Designing a minibinder against a putative phage-associated protein

A tryptophan sits in a loop of our target, offering a broad aromatic ring to whatever lies against it. The target is a putative phage-associated protein from Sphingomonadales, and the sequence may be just one domain of it. Every structure and binding effect here comes from computation, not from measurement.

The target: MYDVRDIANFTLDFAEEYNLPLTNLALQKLLYFAHGWFYSLFDEPLIKNKFEAWQYGPVQRVIYNQFKICGNTPIRDIRATYIDPLSGEAVYKPPLISGDHKAVIREVLQKYARYTAGQLVEESHVEDGPWEYVWKQAEEVIYPGMKIPDALILDHFKRLNPIITQH

The starting binder, 66 residues long: QLSLPEKYMIFQFAFIQQVNAIREANGYVVNEEDDDYDGEDPGGITRSDIRVMYKAQKAQFEAELQ

The binder's first helix lies across that tryptophan, the target's W54, and nearby L25, Q55, Y56 and Y64. Its second helix meets the target loop from V141 to P144, and the connecting loop adds contacts at the edge. Each variant is made from the best design so far, the incumbent, and judged against it. Edits always name binder residues.

1. Do P5->Y and F13->S damage binding? They do, and predicted binding suffers badly. In the start, P5 rests on the target's L25 and Y56, while F13 spreads over its W54, R61, Y64, N65 and K68. The variant has no reliable pose. Serine probably cannot cover the surface a ring did, though the bulky tyrosine may share the blame.

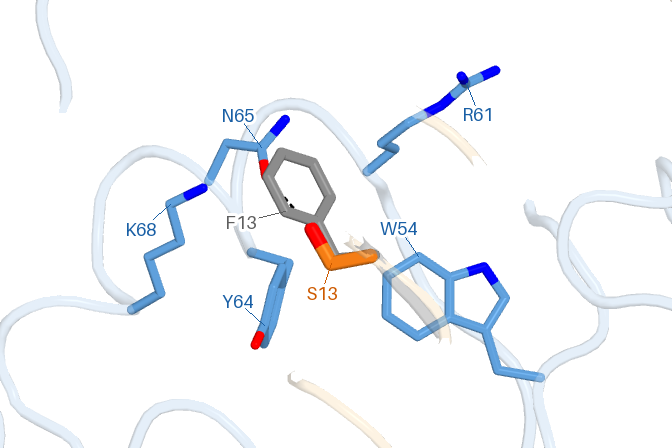
F13->S near the target's W54, R61, Y64, N65 and K68, with the old side chain gray, the new one orange and target residues blue. Here and below, any dashes link polar atoms that lie close in one sampled model; the discussion ignores those that don't recur across predictions.

2. Is a variant with F15->W and E33->Y worth synthesizing for tighter binding? Probably not; predicted binding looks unchanged. Either ring at position 15 lies on the target's P144. Y33 trades a hydrogen bond to the target's N49 for one to D3 and leans on K48 and N49, but the binder's E32 now sits near the like charge of D3. Gains and costs may cancel, and the start remains the incumbent.

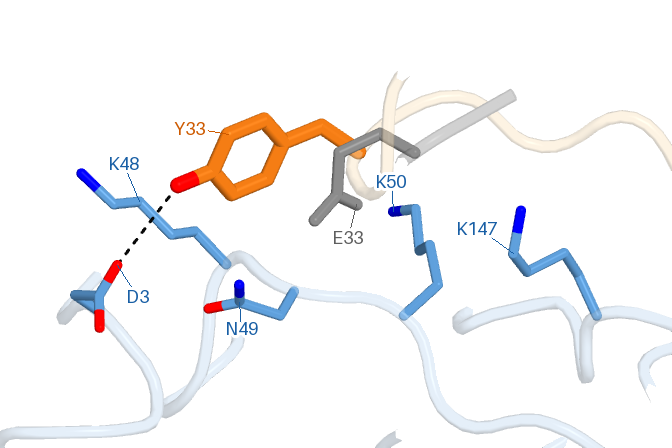
E33->Y beside the target's D3, K48 and N49.

3. What is the call on Q12->E, F13->W and E33->V: keep, cut or indifferent? Keep; predicted binding improves, and this becomes the incumbent. E12 retains the hydrogen bond to the target's Q55 backbone and adds packing on W54 and P144. W13 leaves the target's R61 but covers the rest of the old patch, while V33 gives up the bond to N49. On the second helix, R51 reaches the target's Y143, K55 meets V141, and K58 hydrogen-bonds to Q55. Both helices seem better seated, though no single edit can claim that.

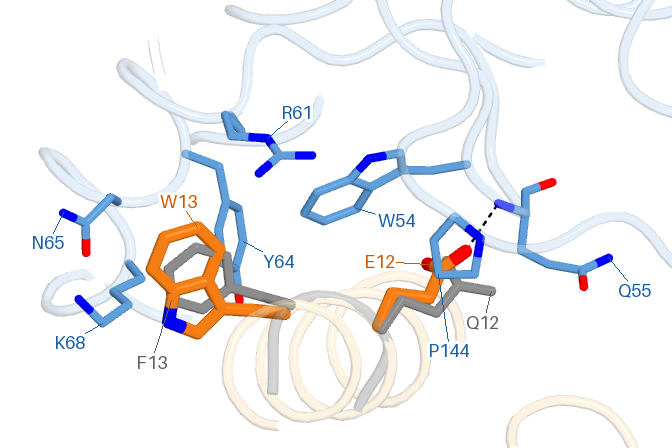
F13->W and Q12->E among the target's W54, Q55, Y64, K68 and P144.

4. Would I16->S with I50->V be a step backward? Yes, a long one by prediction. I16 lies against the target's W54 and P144, whereas serine only grazes R61. V50 still meets the target's Y143, though the binder's K55 slips off V141. The likelier cost is the loss of a nonpolar side chain between two rings.

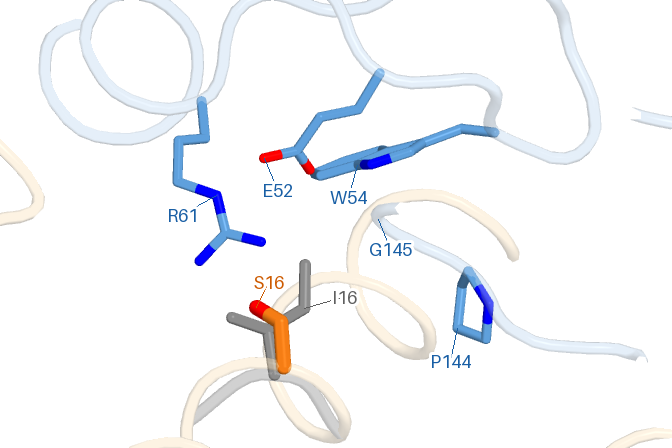
I16->S near the target's W54, R61 and P144.

5. Plainly, do L4->M, R51->Q and K58->M help or harm? They harm predicted binding. Position 4 hardly reaches the target's Y56 either way. Q51 exchanges the target's Y143 for packing and a backbone hydrogen bond at I142. M58 lacks lysine's amino group and loses the bond to the target's Q55, a plausible source of the decline.

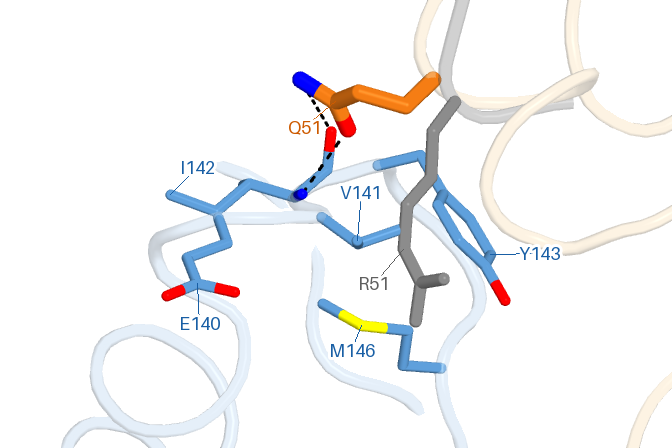
R51->Q beside the target's V141, I142 and Y143.

6. Is binding damaged by I10->M, I16->M and Y54->R? It is; the modelled binding suffers. M10 gains a backbone hydrogen bond to the target's Y64, but M16 finds no lasting contact, and R54 leaves the target's I142, Y143 and P144 for M146. The binder's E12 also loses hold of Q55 and P144. Two flexible chains apparently fail to replace a branched one and a flat ring, despite new contacts at the edges.

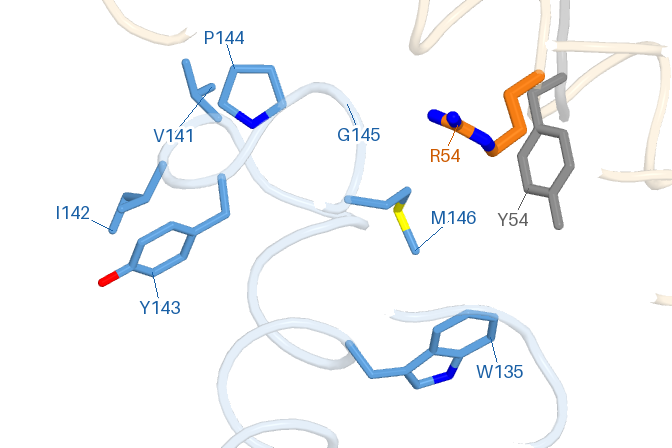
Y54->R along the target's I142, Y143, P144 and M146.

7. Should we synthesize the variant with M9->L and D35->I? No, it is expected to bind far worse. L9 touches the target's L25, W54 and Y64, just as methionine does. I35 loses a backbone hydrogen bond to the target's K147, and the binder's R51 and K55 come off Y143 and V141. Branching may fit poorly at position 9, or isoleucine may reshape the loop; we cannot separate the two.

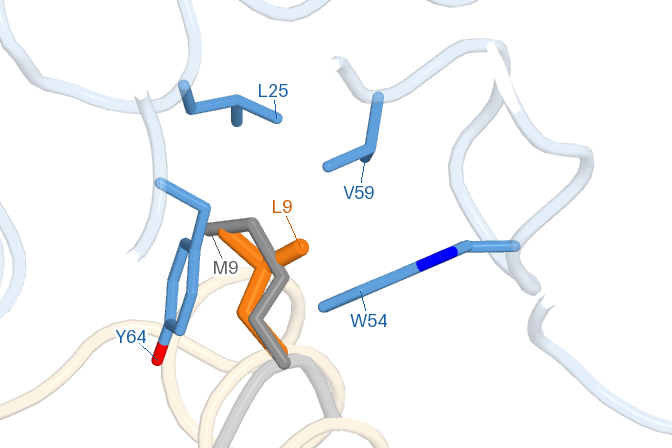
M9->L against the target's L25, W54 and Y64.

8. Do we keep E12->N with W13->F, cut it, or shrug? Cut; predicted binding falls sharply. F13 regains its original contacts, and the binder's D35 forms a salt bridge with the target's R61. But N12, one carbon shorter than glutamate, no longer reaches the target's Q55. Since phenylalanine serves in the start, that lost hydrogen bond is the stronger suspect.

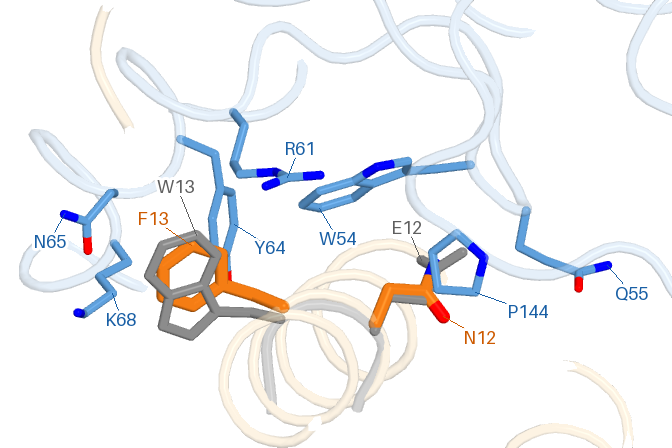
W13->F and E12->N among the target's W54, Q55, R61, Y64 and P144.

9. Do I16->V and R47->I take us backward? Yes, computed binding worsens. I47 settles on the target's Y143, which arginine only brushes. V16, however, leaves the target's W54 and P144 for R61, and the binder's K55 loses V141. Like serine and methionine, valine misses both rings, suggesting that isoleucine's length and shape matter as well as its greasiness.

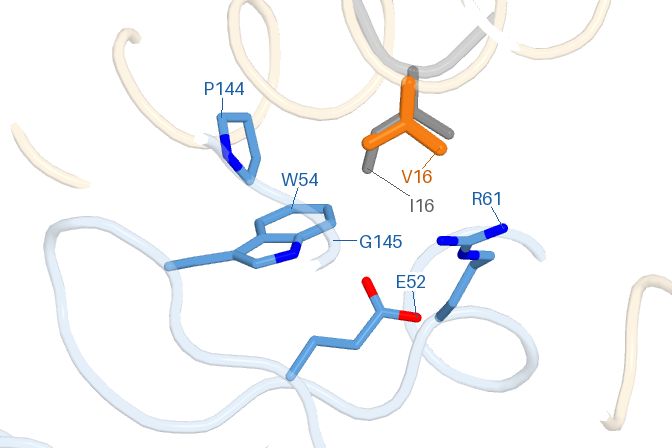
I16->V near the target's W54, R61 and P144.

10. Are E12->H, Y37->W and R51->Y a help or a harm? A harm, the prediction says. H12 preserves the packing on the target's W54, Q55 and P144, but not the backbone hydrogen bond. W37 holds the target's Y143 and trades G145 for R61, while Y51 retains only V141. Again a decline accompanies the missing bond at position 12, although either other ring could contribute.

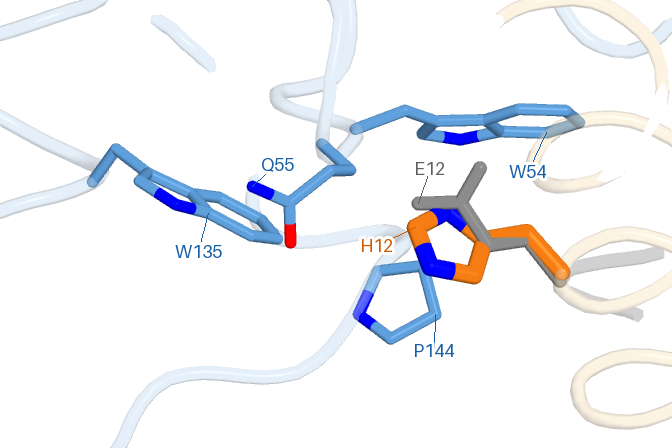
E12->H beside the target's W54, Q55 and P144.

11. Does binding suffer from E12->M, Y54->L and K58->V? It does, severely in the prediction. No trustworthy pose emerges, so we reason from the incumbent. There, E12 and K58 both hydrogen-bond to the target's Q55, which neither new side chain can do, and the binder's Y54 covers the target's I142 to P144. Several supports probably go at once.

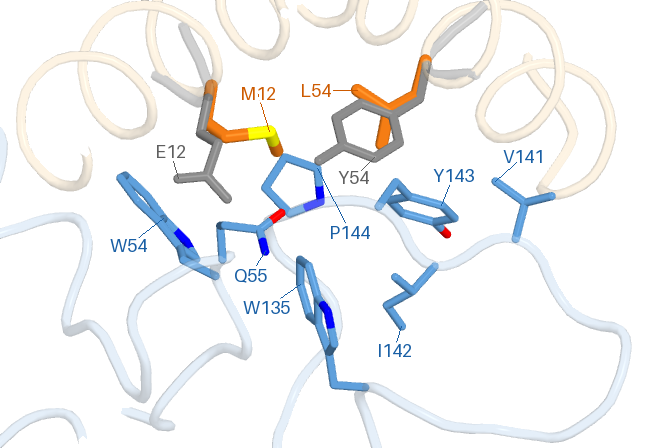
Y54->L and E12->M laid onto the incumbent's pose, near the target's W54, Q55, Y143 and P144.

12. If we want tighter binding, are L4->G, P5->L and I50->F worth making? No, predicted binding is much worse, again without a dependable pose. In the incumbent, L4 skims the target's Y56, P5 fits against L25 and Y56, and I50 rests on Y143. Glycine and the loss of proline may loosen the start of the helix, or phenylalanine may crowd its neighbours.

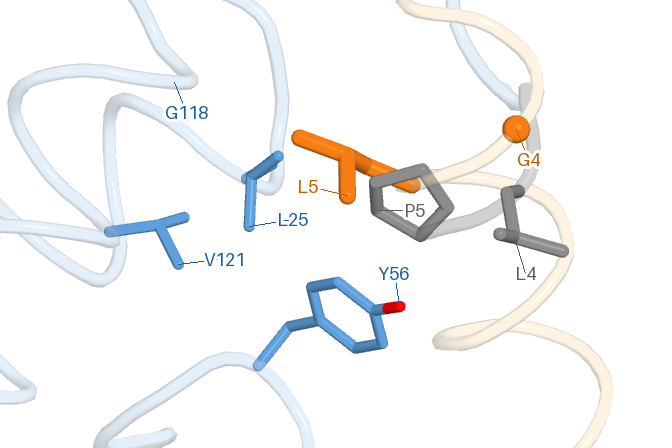
P5->L and L4->G near the target's L25 and Y56.

13. Keep, cut or indifferent on I10->A and R51->Y? Keep; modelled binding improves, and we have a new incumbent. A10 makes a backbone hydrogen bond to the target's Y64, which I10 scarcely touches. Y51 leaves the target's Y143 to lie along E140, V141 and I142, bonding to the E140 backbone. The binder's K55 loses V141 here too, so that contact seems dispensable. Both position 10's bond and this tyrosine also occur in variants that fare worse, so their benefit probably depends on the accompanying edits.

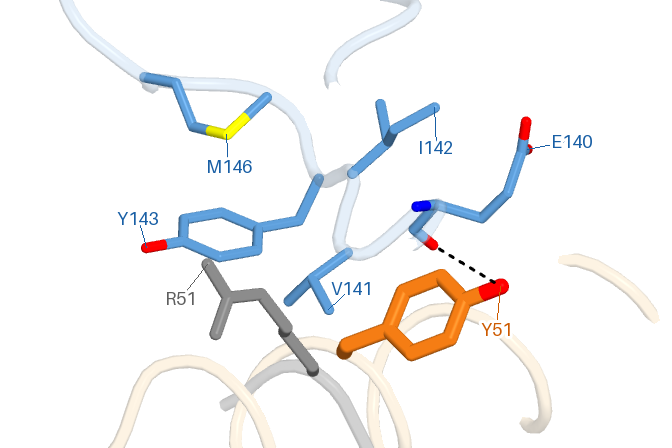
R51->Y along the target's E140, V141 and I142.

14. Would P5->F, E12->S and E32->N set the binder back? Yes, predicted binding worsens greatly. F5 keeps the target's L25 and Y56 and adds G118, and N32 gains a hydrogen bond to R61. S12, though, is too short to reach the target's Q55. The extra contacts apparently cannot make up for losing that anchor, the proline, or both.

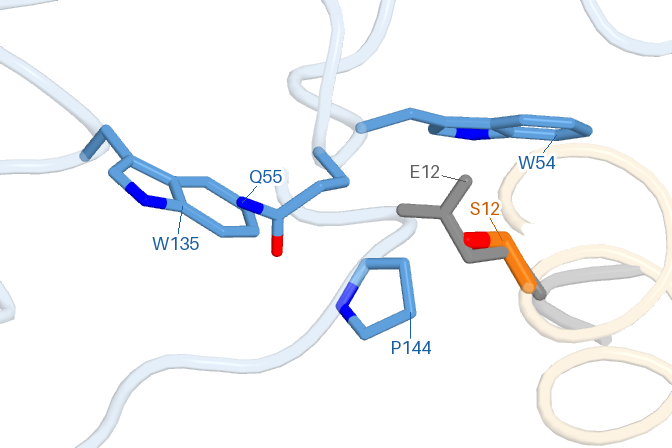
E12->S near the target's W54, Q55 and P144.

15. Does Y8->E with F15->T help or harm? Harm, and heavy harm as computed. E8 still meets the target's Q55 and Y56, and T15 still meets P144, so the list of partners does not explain it. Presumably a charged chain and a small polar one bury much less surface than two aromatic rings.

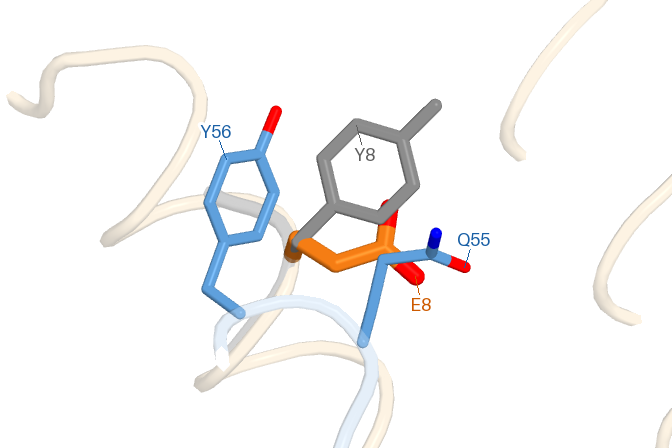
Y8->E against the target's Q55 and Y56.

16. Will P5->G and E12->F damage binding? Yes, predicted binding suffers greatly. G5 all but loses the target's L25 and Y56. F12 packs widely, adding the target's W135, and the binder's W13 and I16 reach R61, but a phenyl ring cannot hydrogen-bond to the Q55 backbone. More packing evidently fails to offset the missing proline and polar group together.

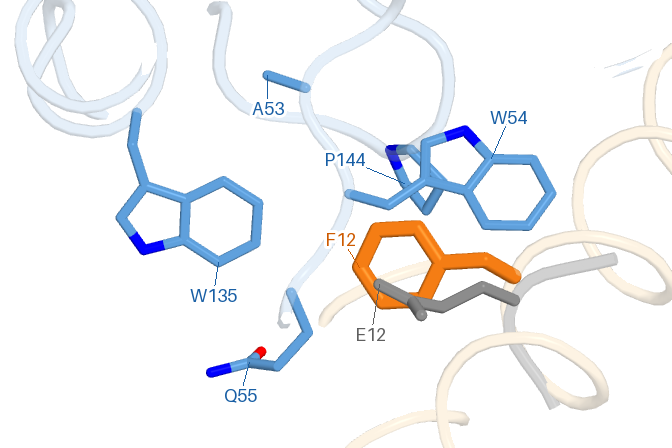
E12->F among the target's W54, Q55, W135 and P144.

17. Does the variant with R47->K and D49->E merit synthesis? Yes, likely; predicted binding improves, and it becomes the incumbent. K47 rests on the target's Y143 as arginine does, and neither acid at position 49 holds a contact with the target. The contacts offer no explanation, though glutamate generally suits a helix better than aspartate and may steady this one.

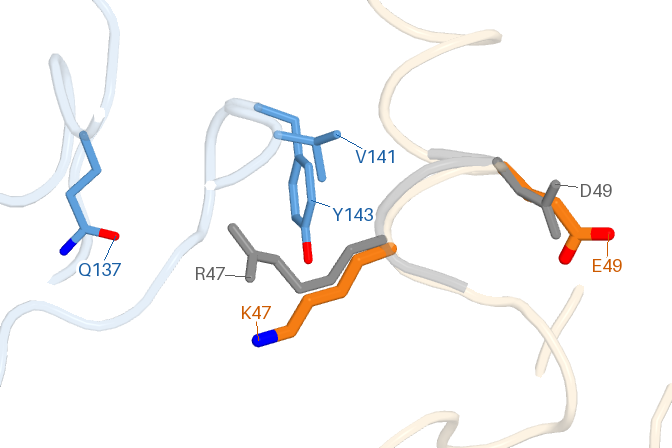
R47->K and D49->E near the target's Q137, V141 and Y143.

That last variant is the best overall, predicted to bind far better than the start, with a confidently modelled interface. It carries I10->A, Q12->E, F13->W, E33->V, R47->K, D49->E and R51->Y.

The final binder: QLSLPEKYMAFEWAFIQQVNAIREANGYVVNEVDDDYDGEDPGGITKSEIYVMYKAQKAQFEAELQ

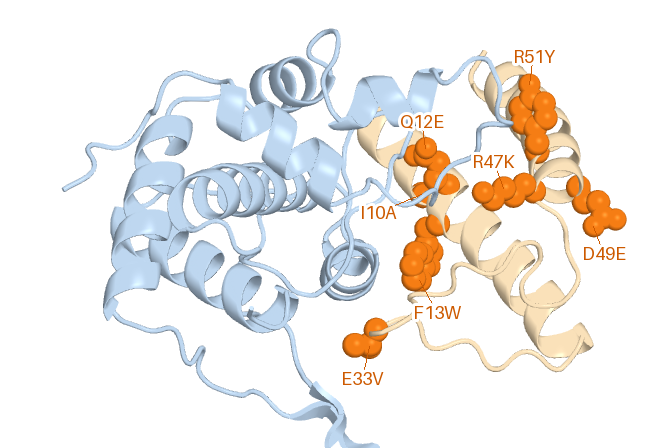
The whole final complex, with the target pale blue, the binder pale orange and side chains that differ from the start as orange spheres.

So what does this target want? Remembering that every edit comes in company, the predictions favor a first helix with proline at 5 against the target's L25 and Y56, an aromatic ring at 8 on Q55 and Y56, and methionine at 9 among L25, W54 and Y64. Position 12 wants a polar side chain long enough to bond to the target's Q55 backbone, as glutamate and glutamine do. They also favor a large ring at 13 across the target's W54 and Y64, a ring at 15 on P144, and isoleucine at 16 between W54 and P144. Alanine suffices at 10, which bonds through its backbone.

On the second helix, the predictions favor tyrosines at 51 and 54 along the target's V141 to P144 loop, lysine at 47 and isoleucine at 50 on Y143, glutamate at 49, and lysine at 58 bonding to Q55. In the connecting loop, position 33 appears tolerant, while the final design uses E32 for a salt bridge to the target's R61 and the backbone of D35 to hold K147. The predictions argue against replacing the binder's P5 or I16, swapping its interface rings for small or flexible side chains, and giving up the hydrogen bonds to the target's Q55 for extra packing.